Client: My target is adaptor related protein complex 1 subunit sigma 3: MIHFILLFSRQGKLRLQKWYTTLPDKERKKITREIVQTILARNQKMSSFVDWKDLKLVYKRCMLVYIFAVQ

My starting antibody Fv is: VH: QVQLQQSGPRLVRPSQTLSLTCAISGDVSIYSMQILSWIRQSPSRGLEWLGRTYYEVPGSGDYAVSVKSRITVNPDTSRNQFTLQLNSVTPEDTALYYCARTIIDLAGGFNPKEYWGQGTLVTVSS VL: QSALTQPASVSGSPGQSITISCTGTSSNIDYMDEVSWYQQHPDKAPKVLLYEVSKRPSGVSSRFSGSKSGNTASLTISGLQAEDQADYHCSSGTDNDHIVFGGGTKLTVL

Here is the predicted structure of the unmutated complex.
Amino acid sequence: MIHFILLFSRQGKLRLQKWYTTLPDKERKKITREIVQTILARNQKMSSFVDWKDLKLVYKRCMLVYIFAVQ
Amino acid sequence: QVQLQQSGPRLVRPSQTLSLTCAISGDVSIYSMQILSWIRQSPSRGLEWLGRTYYEVPGSGDYAVSVKSRITVNPDTSRNQFTLQLNSVTPEDTALYYCARTIIDLAGGFNPKEYWGQGTLVTVSS
Amino acid sequence: QSALTQPASVSGSPGQSITISCTGTSSNIDYMDEVSWYQQHPDKAPKVLLYEVSKRPSGVSSRFSGSKSGNTASLTISGLQAEDQADYHCSSGTDNDHIVFGGGTKLTVL
Repeated sequence: MIHFILLFSRQGKLRLQKWYTTLPDKERKKITREIVQTILARNQKMSSFVDWKDLKLVYKRCMLVYIFAVQ
Repeated sequence: QVQLQQSGPRLVRPSQTLSLTCAISGDVSIYSMQILSWIRQSPSRGLEWLGRTYYEVPGSGDYAVSVKSRITVNPDTSRNQFTLQLNSVTPEDTALYYCARTIIDLAGGFNPKEYWGQGTLVTVSS
Repeated sequence: QSALTQPASVSGSPGQSITISCTGTSSNIDYMDEVSWYQQHPDKAPKVLLYEVSKRPSGVSSRFSGSKSGNTASLTISGLQAEDQADYHCSSGTDNDHIVFGGGTKLTVL
């Protein structure tokens, strides 16, 4: 199940967000900030998969897009 | 099927606002992202990207430096369309204007599908 | 002046291979893999031939291929056919999240 989609620039500018789970805005902002920081800290050559908490992040190399699956 | 249909005036006077509309159709999955863009073409400048917005996020636009002070691109989700507004036009804004829609379906391996409108020739003159 | 430099025209005979160059800077072509190529026939809207340097959308012939080295991207058309006669444009994403285009190349099939 996809929990959310985020698109942001390599500079961390959030361009788009879509949420498929109900969360307060404050929680969405916190999750977004943490994910942006996590992805931007990675080597640009690394795979398009990252484990983050109990979710899997899937992102695309030329444009950062996050797909979450819950186990 | 995905289609884009443009509408708007063909003649605009200098200093006025150019307004164009792009109607979009075709089903997309709930896991899709939609990037909505305007591009213009003239013999002197070729193709020129003007800006984009995101269908789900009004006010999220990125605009070319050359038009940044004068341009707005807005989605109108209630009517399945998006618009270009270009303020304070001059004859140098005369061009063939295209809208474009890029659909990225995350269930489909991030393969973008890009669709262009038919083009609207806009003349700016007195 | 276009941000990306393309030759104004190229020509080739049917069956030949031709290459169109697109040269920019470290702020666009050599920034990320956001290079696209478009084909435009007279009085038609541009059509995407390649995206992300070398990827082909569904329905685009495998005769079209793309590559990038440093600040230069290339479109190669193999097995040239009469229907390939058109204008070809390159575009690139930039380091400020914009898009820039080349000036276009008119391909003539002899």

Where do they meet?

Consultant: On a patch of target strands and loops, where hydrophobic Ile5, Leu7 and Leu16 are accompanied by basic Arg10, Arg15, Lys18 and Lys60. All structures and binding effects here are predicted by computation, not measured. Numbering runs sequentially along each chain. Binder residues carry VH or VL, and all others belong to the target.

Client: What does VH p.Tyr31Phe do?

Consultant: This CDR-H1 tyrosine rests against target Ile2 and Tyr20. Removing its hydroxyl is predicted to diminish binding. No reliable pose emerges, so a need for that polar group is only an inference.

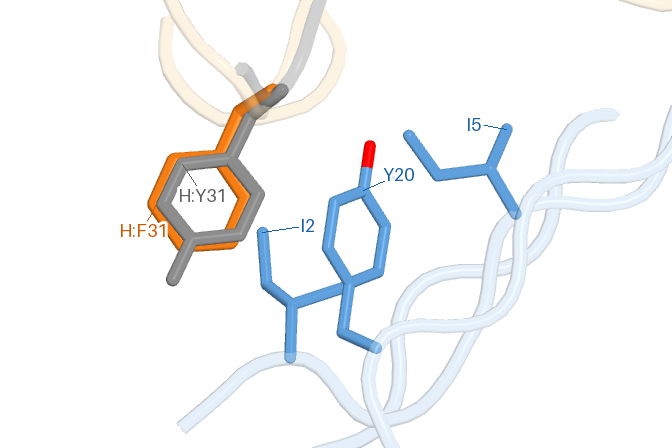
VH p.Tyr31Phe is overlaid on the earlier pose near target Ile2 and Tyr20, with the old side chain gray, the new one orange and target residues blue. Each close-up shows one of several predicted models, with close polar atoms joined by dashes; the text counts only contacts that most of the models share.

Client: And VH p.Ile30Trp/p.Tyr31Ser/p.Met33Trp?

Consultant: VH Ile30 touches Tyr20 and makes backbone hydrogen bonds to it and Lys18. VH Tyr31 meets Ile2 and Tyr20, while VH Met33 covers Ile5, Leu7 and Leu16. The combination is predicted to diminish binding. Its placement is uncertain, but the tryptophans may crowd the site while serine gives up ring packing.

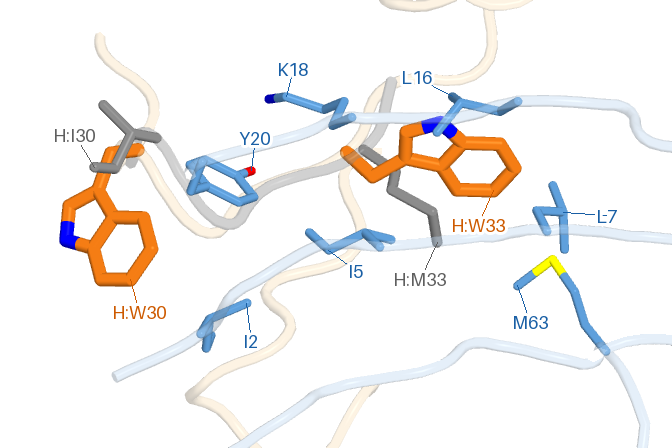
VH p.Ile30Trp/p.Met33Trp is overlaid on the earlier pose near target Ile5, Leu7, Leu16 and Tyr20.

Client: What about VH p.Arg52Asp?

Consultant: This CDR-H2 arginine sits near Arg15, another positive charge. Reversing its charge is predicted to diminish binding, with no dependable pose to explain why. Perhaps the arginine supports its own loop.

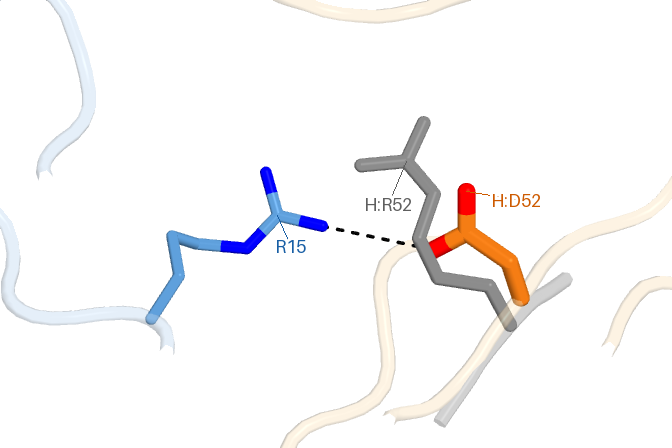
VH p.Arg52Asp is shown beside target Arg15.

Client: How does VH p.Arg52Tyr/p.Phe110Trp with VL p.Lys55Asp fare?

Consultant: VH Arg52 neighbors Arg15, VH Phe110 in CDR-H3 leans on Lys60, and VL Lys55 in CDR-L2 puts a like charge near that lysine. Predicted binding diminishes, so the start remains the running best. The geometry is unresolved, but any electrostatic relief may be outweighed by the new rings fitting poorly.

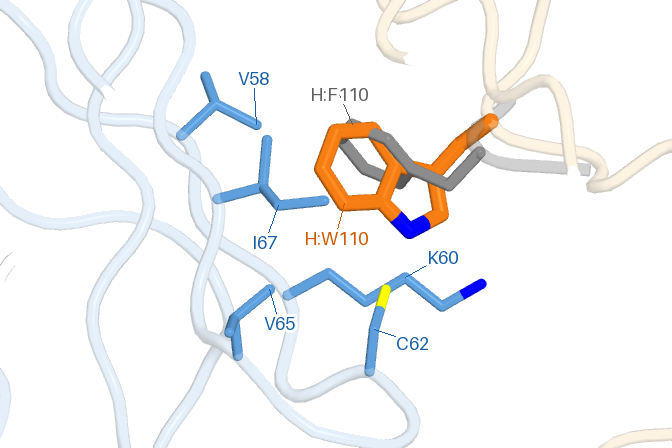
VH p.Phe110Trp is shown with target Val58, Lys60 and Cys62.

Client: What happens with VH p.Ile30Lys?

Consultant: The isoleucine lies against Tyr20, with backbone bonds to Lys18 and Tyr20. Lysine is predicted to boost binding, making this the running best. The backbone bonds survive, though the Tyr20 packing goes. Elsewhere, VH Met33 gains Phe68, VH Phe110 gains Tyr59, and VH Leu106 trades Ile5 for Val58. The benefit may come from this resettling on the strands.

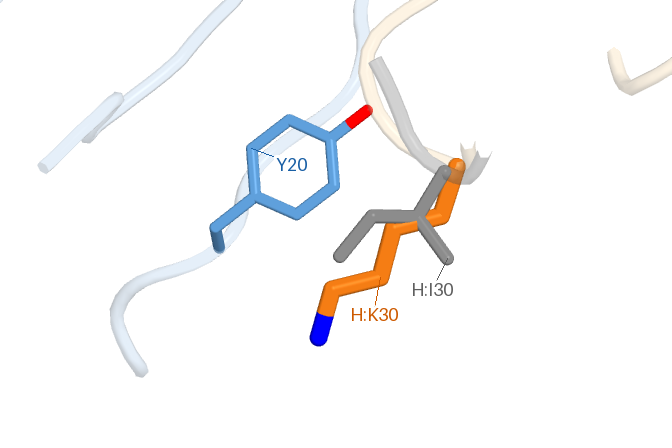
VH p.Ile30Lys is shown beside target Tyr20.

Client: And VH p.Met33Val/p.Glu56Asp with VL p.His98Asn?

Consultant: VH Met33 now contacts Ile5, Leu7, Tyr66 and Phe68. VH Glu56 in CDR-H2 forms a salt bridge with Lys18, and VL His98 in CDR-L3 grazes Met63. Predicted binding is essentially unchanged, so the running best stays. Valine only brushes the hydrophobic patch, and the other two make no lasting contact. Gains elsewhere, including a hydrogen bond from VH Ser60 to the Arg15 backbone, may compensate.

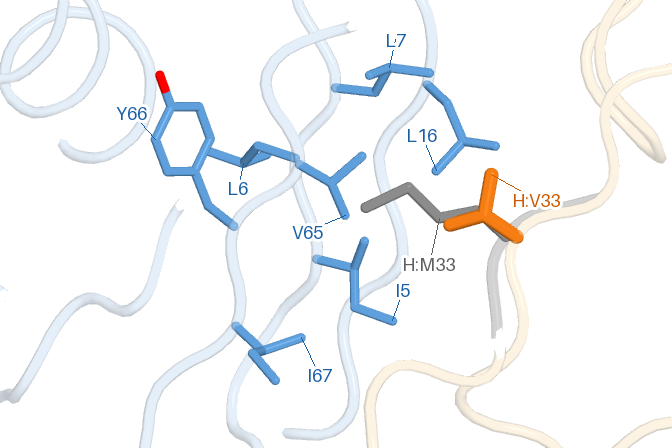
VH p.Met33Val is shown with target Ile5, Leu7, Leu16 and Tyr66.

Client: What about VH p.Arg52Met/p.Leu106Met with VL p.Asp95Leu?

Consultant: Here VH Arg52 skims Met63 and Leu64, VH Leu106 in CDR-H3 sits against Val58 and Phe68, and VL Asp95 in CDR-L3 has a backbone hydrogen bond to Gln11. This mutant is predicted to diminish binding sharply. VH Met52 has no stable contact, VH Met106 moves to Ile5 and Tyr66, and the Gln11 bond disappears, as does the backbone bond between VH Phe110 and Lys60. CDR-H3 may be displaced, though no single mutation can be blamed.

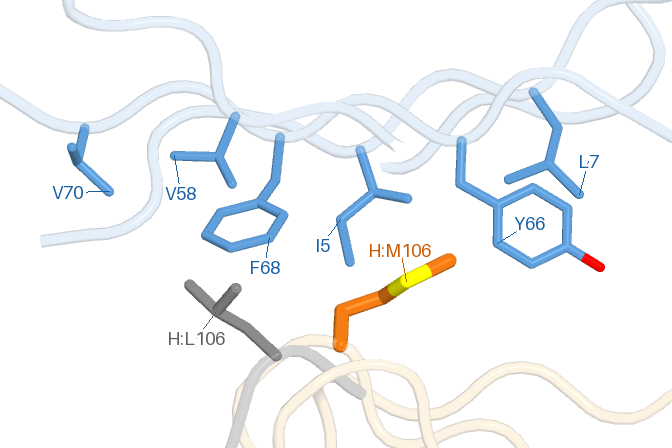
VH p.Leu106Met is shown with target Ile5, Val58, Tyr66 and Phe68.

Client: How about VH p.Phe110Met with VL p.Met32Tyr/p.Asp97Glu?

Consultant: VH Phe110 spans Val58, Tyr59, Lys60, Tyr66 and Phe68. VL Met32 in CDR-L1 contacts Arg10, Arg61 and Cys62, while VL Asp97 in CDR-L3 pairs with Arg15 and touches Leu64. Together the mutations are predicted to boost binding, and all enter the running best. VH Met110 keeps most of the packing and the Lys60 backbone bond. VL Tyr32 meets Arg10 and Met63, and VL Glu97 retains the salt bridge while adding Ser9 and Met63. Better coverage of the target loops may outweigh polar contacts lost elsewhere, but the credit cannot be divided.

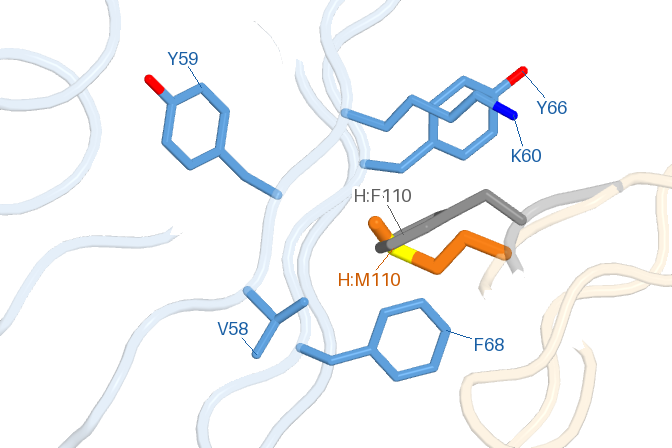
VH p.Phe110Met is shown with target Val58, Tyr59, Lys60 and Phe68.

Client: What does VH p.Lys30Ile with VL p.Asp30Gly do?

Consultant: VH Lys30 makes backbone bonds to Lys18 and Tyr20, while VL Asp30 in CDR-L1 has no persistent target contact. A boost in binding is predicted, and this becomes the running best. The restored isoleucine keeps both bonds and regains Tyr20 packing. Since lysine was favored earlier, either the preference depends on context or the glycine helps, perhaps by relaxing its loop.

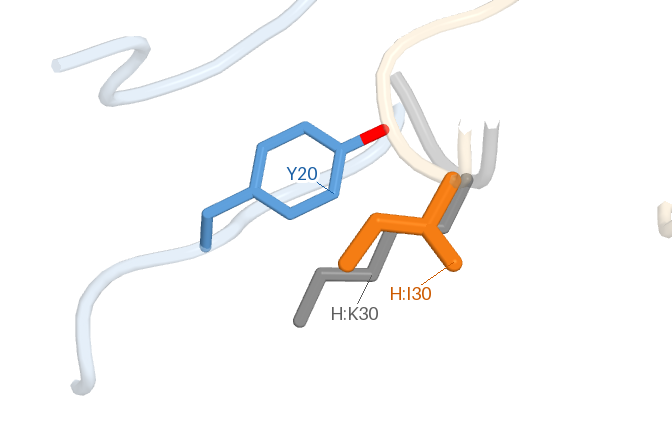
VH p.Lys30Ile is shown beside target Tyr20.

Client: And VH p.Ile104Phe with VL p.Glu52Asp/p.His98Ser?

Consultant: VH Ile104 in CDR-H3 nestles against Tyr66 and Phe68, VL Glu52 in CDR-L2 forms a salt bridge with Lys60, and VL His98 grazes Met63. The set is predicted to diminish binding. The bridge and the light Met63 contact persist, but VH Phe104 misses Phe68, suggesting that a rigid ring may fit less well here.

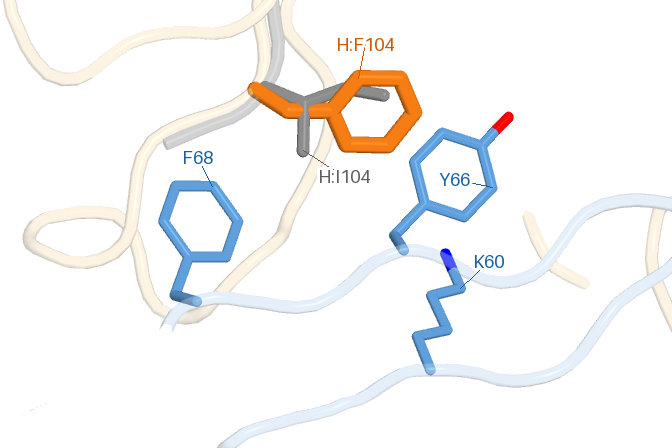
VH p.Ile104Phe is shown with target Lys60, Tyr66 and Phe68.

Client: What about VH p.Tyr54Asp?

Consultant: This CDR-H2 tyrosine lies across Leu7, Arg15 and Leu16. Aspartate is predicted to diminish binding greatly. No trustworthy pose results, but a short, charged group probably cannot replace a ring covering two leucines, even with an arginine nearby.

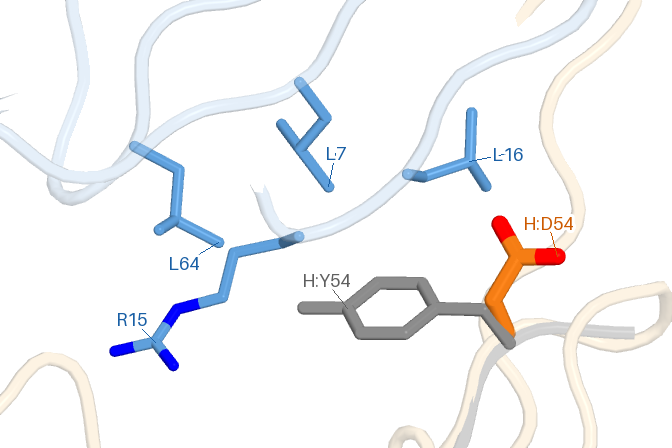
VH p.Tyr54Asp is overlaid on the earlier pose near target Leu7, Arg15 and Leu16.

Client: How does VH p.Arg52Leu/p.Met110Val fare?

Consultant: VH Arg52 brushes Met63 and Leu64. VH Met110 reaches Val58, Tyr59, Lys60, Tyr66 and Phe68, with a backbone bond to Lys60. Predicted binding diminishes steeply. The leucine finds no steady partner, and the valine retains just a glancing contact with Lys60. It is probably too short, though losing the arginine may also matter.

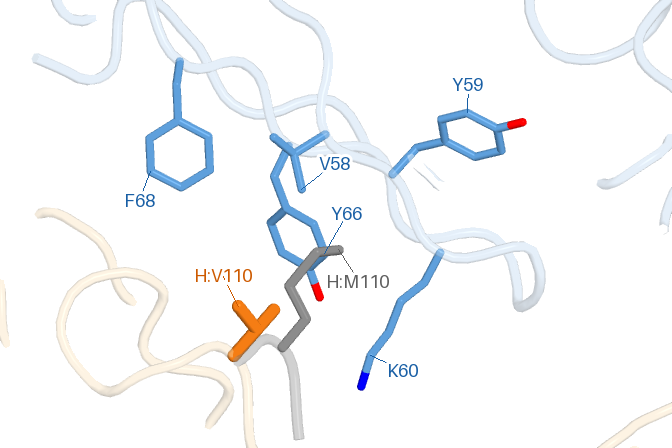
VH p.Met110Val is shown with target Val58, Lys60, Tyr66 and Phe68.

Client: And VH p.Ser32Asn/p.Glu56Asp with VL p.Tyr32Lys?

Consultant: Lys18 takes a backbone bond from VH Ser32 in CDR-H1 and a salt bridge from VH Glu56, while VL Tyr32 rests on Arg10 and Met63. These mutations are predicted to diminish binding severely. Without a credible pose, I can only suggest a looser hold on Lys18 and repulsion between the new lysine and Arg10.

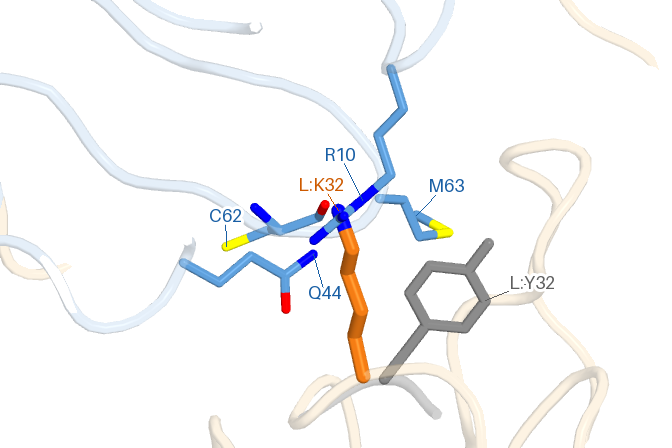
VL p.Tyr32Lys is overlaid on the earlier pose near target Arg10, Cys62 and Met63.

Client: What happens with VH p.Ser32Asp/p.Asp105Ser?

Consultant: VH Ser32 has that backbone bond to Lys18, and VH Asp105 in CDR-H3 just reaches Phe68. The pair is predicted to diminish binding by a large margin. Both contacts survive, so they do not explain the result.

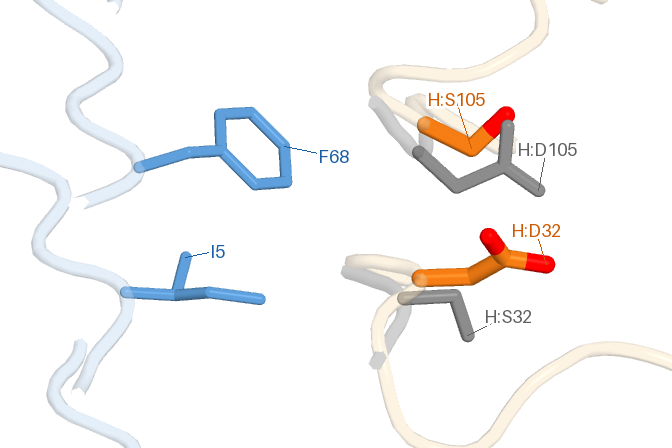
VH p.Ser32Asp/p.Asp105Ser is shown with target Ile5 and Phe68.

Client: What about VH p.Glu56Gln/p.Asp105Glu/p.Met110Val?

Consultant: VH Glu56 pairs with Lys18, VH Asp105 skims Phe68, and VH Met110 covers the strands around Lys60. This mutant is predicted to diminish binding, leaving the running best in place. VH Glu105 still skims Phe68, but neutral glutamine forfeits the salt bridge, and valine loses Val58, Tyr59 and the Lys60 backbone bond. Either loss could contribute.

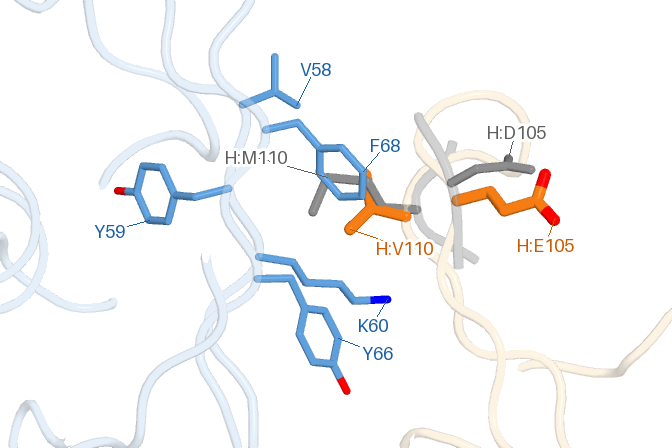
VH p.Asp105Glu/p.Met110Val is shown with target Val58, Tyr59, Lys60 and Phe68.

Client: Which design ranks highest overall?

Consultant: The one carrying VH p.Phe110Met and VL p.Asp30Gly/p.Met32Tyr/p.Asp97Glu: VH: QVQLQQSGPRLVRPSQTLSLTCAISGDVSIYSMQILSWIRQSPSRGLEWLGRTYYEVPGSGDYAVSVKSRITVNPDTSRNQFTLQLNSVTPEDTALYYCARTIIDLAGGMNPKEYWGQGTLVTVSS VL: QSALTQPASVSGSPGQSITISCTGTSSNIGYYDEVSWYQQHPDKAPKVLLYEVSKRPSGVSSRFSGSKSGNTASLTISGLQAEDQADYHCSSGTDNEHIVFGGGTKLTVL

Together these are predicted to boost binding greatly over the start, with moderate confidence in the modelled interface.

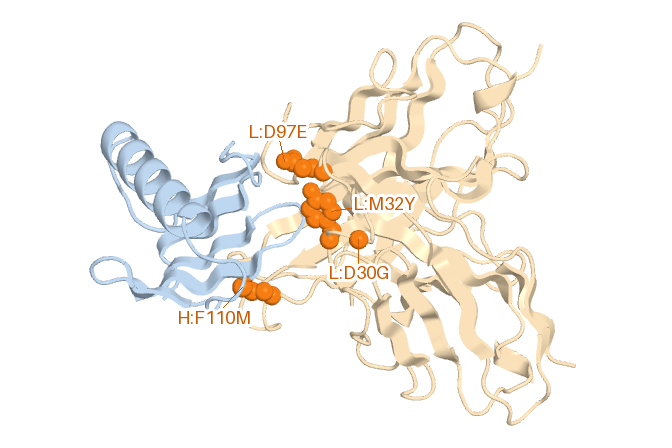
The whole complex shows the target in pale blue and the binder in pale orange, with side chains that differ from the start as orange spheres.

Client: So what does this target want from a binder?

Consultant: The predictions favor hydrophobic cover on its strands: a tyrosine ring at VH 54 over Leu7 and Leu16, and aliphatic VH Ile104, VH Leu106 and long, flexible VH Met110 over Val58, Tyr66 and Phe68. In CDR-H1, they favor keeping VH Tyr31 and the backbone bonds to Lys18 and Tyr20. Around that core, VL Tyr32 meets Arg10 and Met63, while glutamates at VH 56, VL 52 and VL 97 pair with Lys18, Lys60 and Arg15, respectively, although one mutant loses the Lys18 bridge at no net predicted cost.

They disfavor aspartate at VH 52 or VH 54, so a nearby positive charge is not reason enough to add an acid. Mutants that replace VH Arg52 or VH Ser32, put tryptophans in CDR-H1 or shorten VH 110 to valine also rank lower, though most of that evidence comes from combined mutations.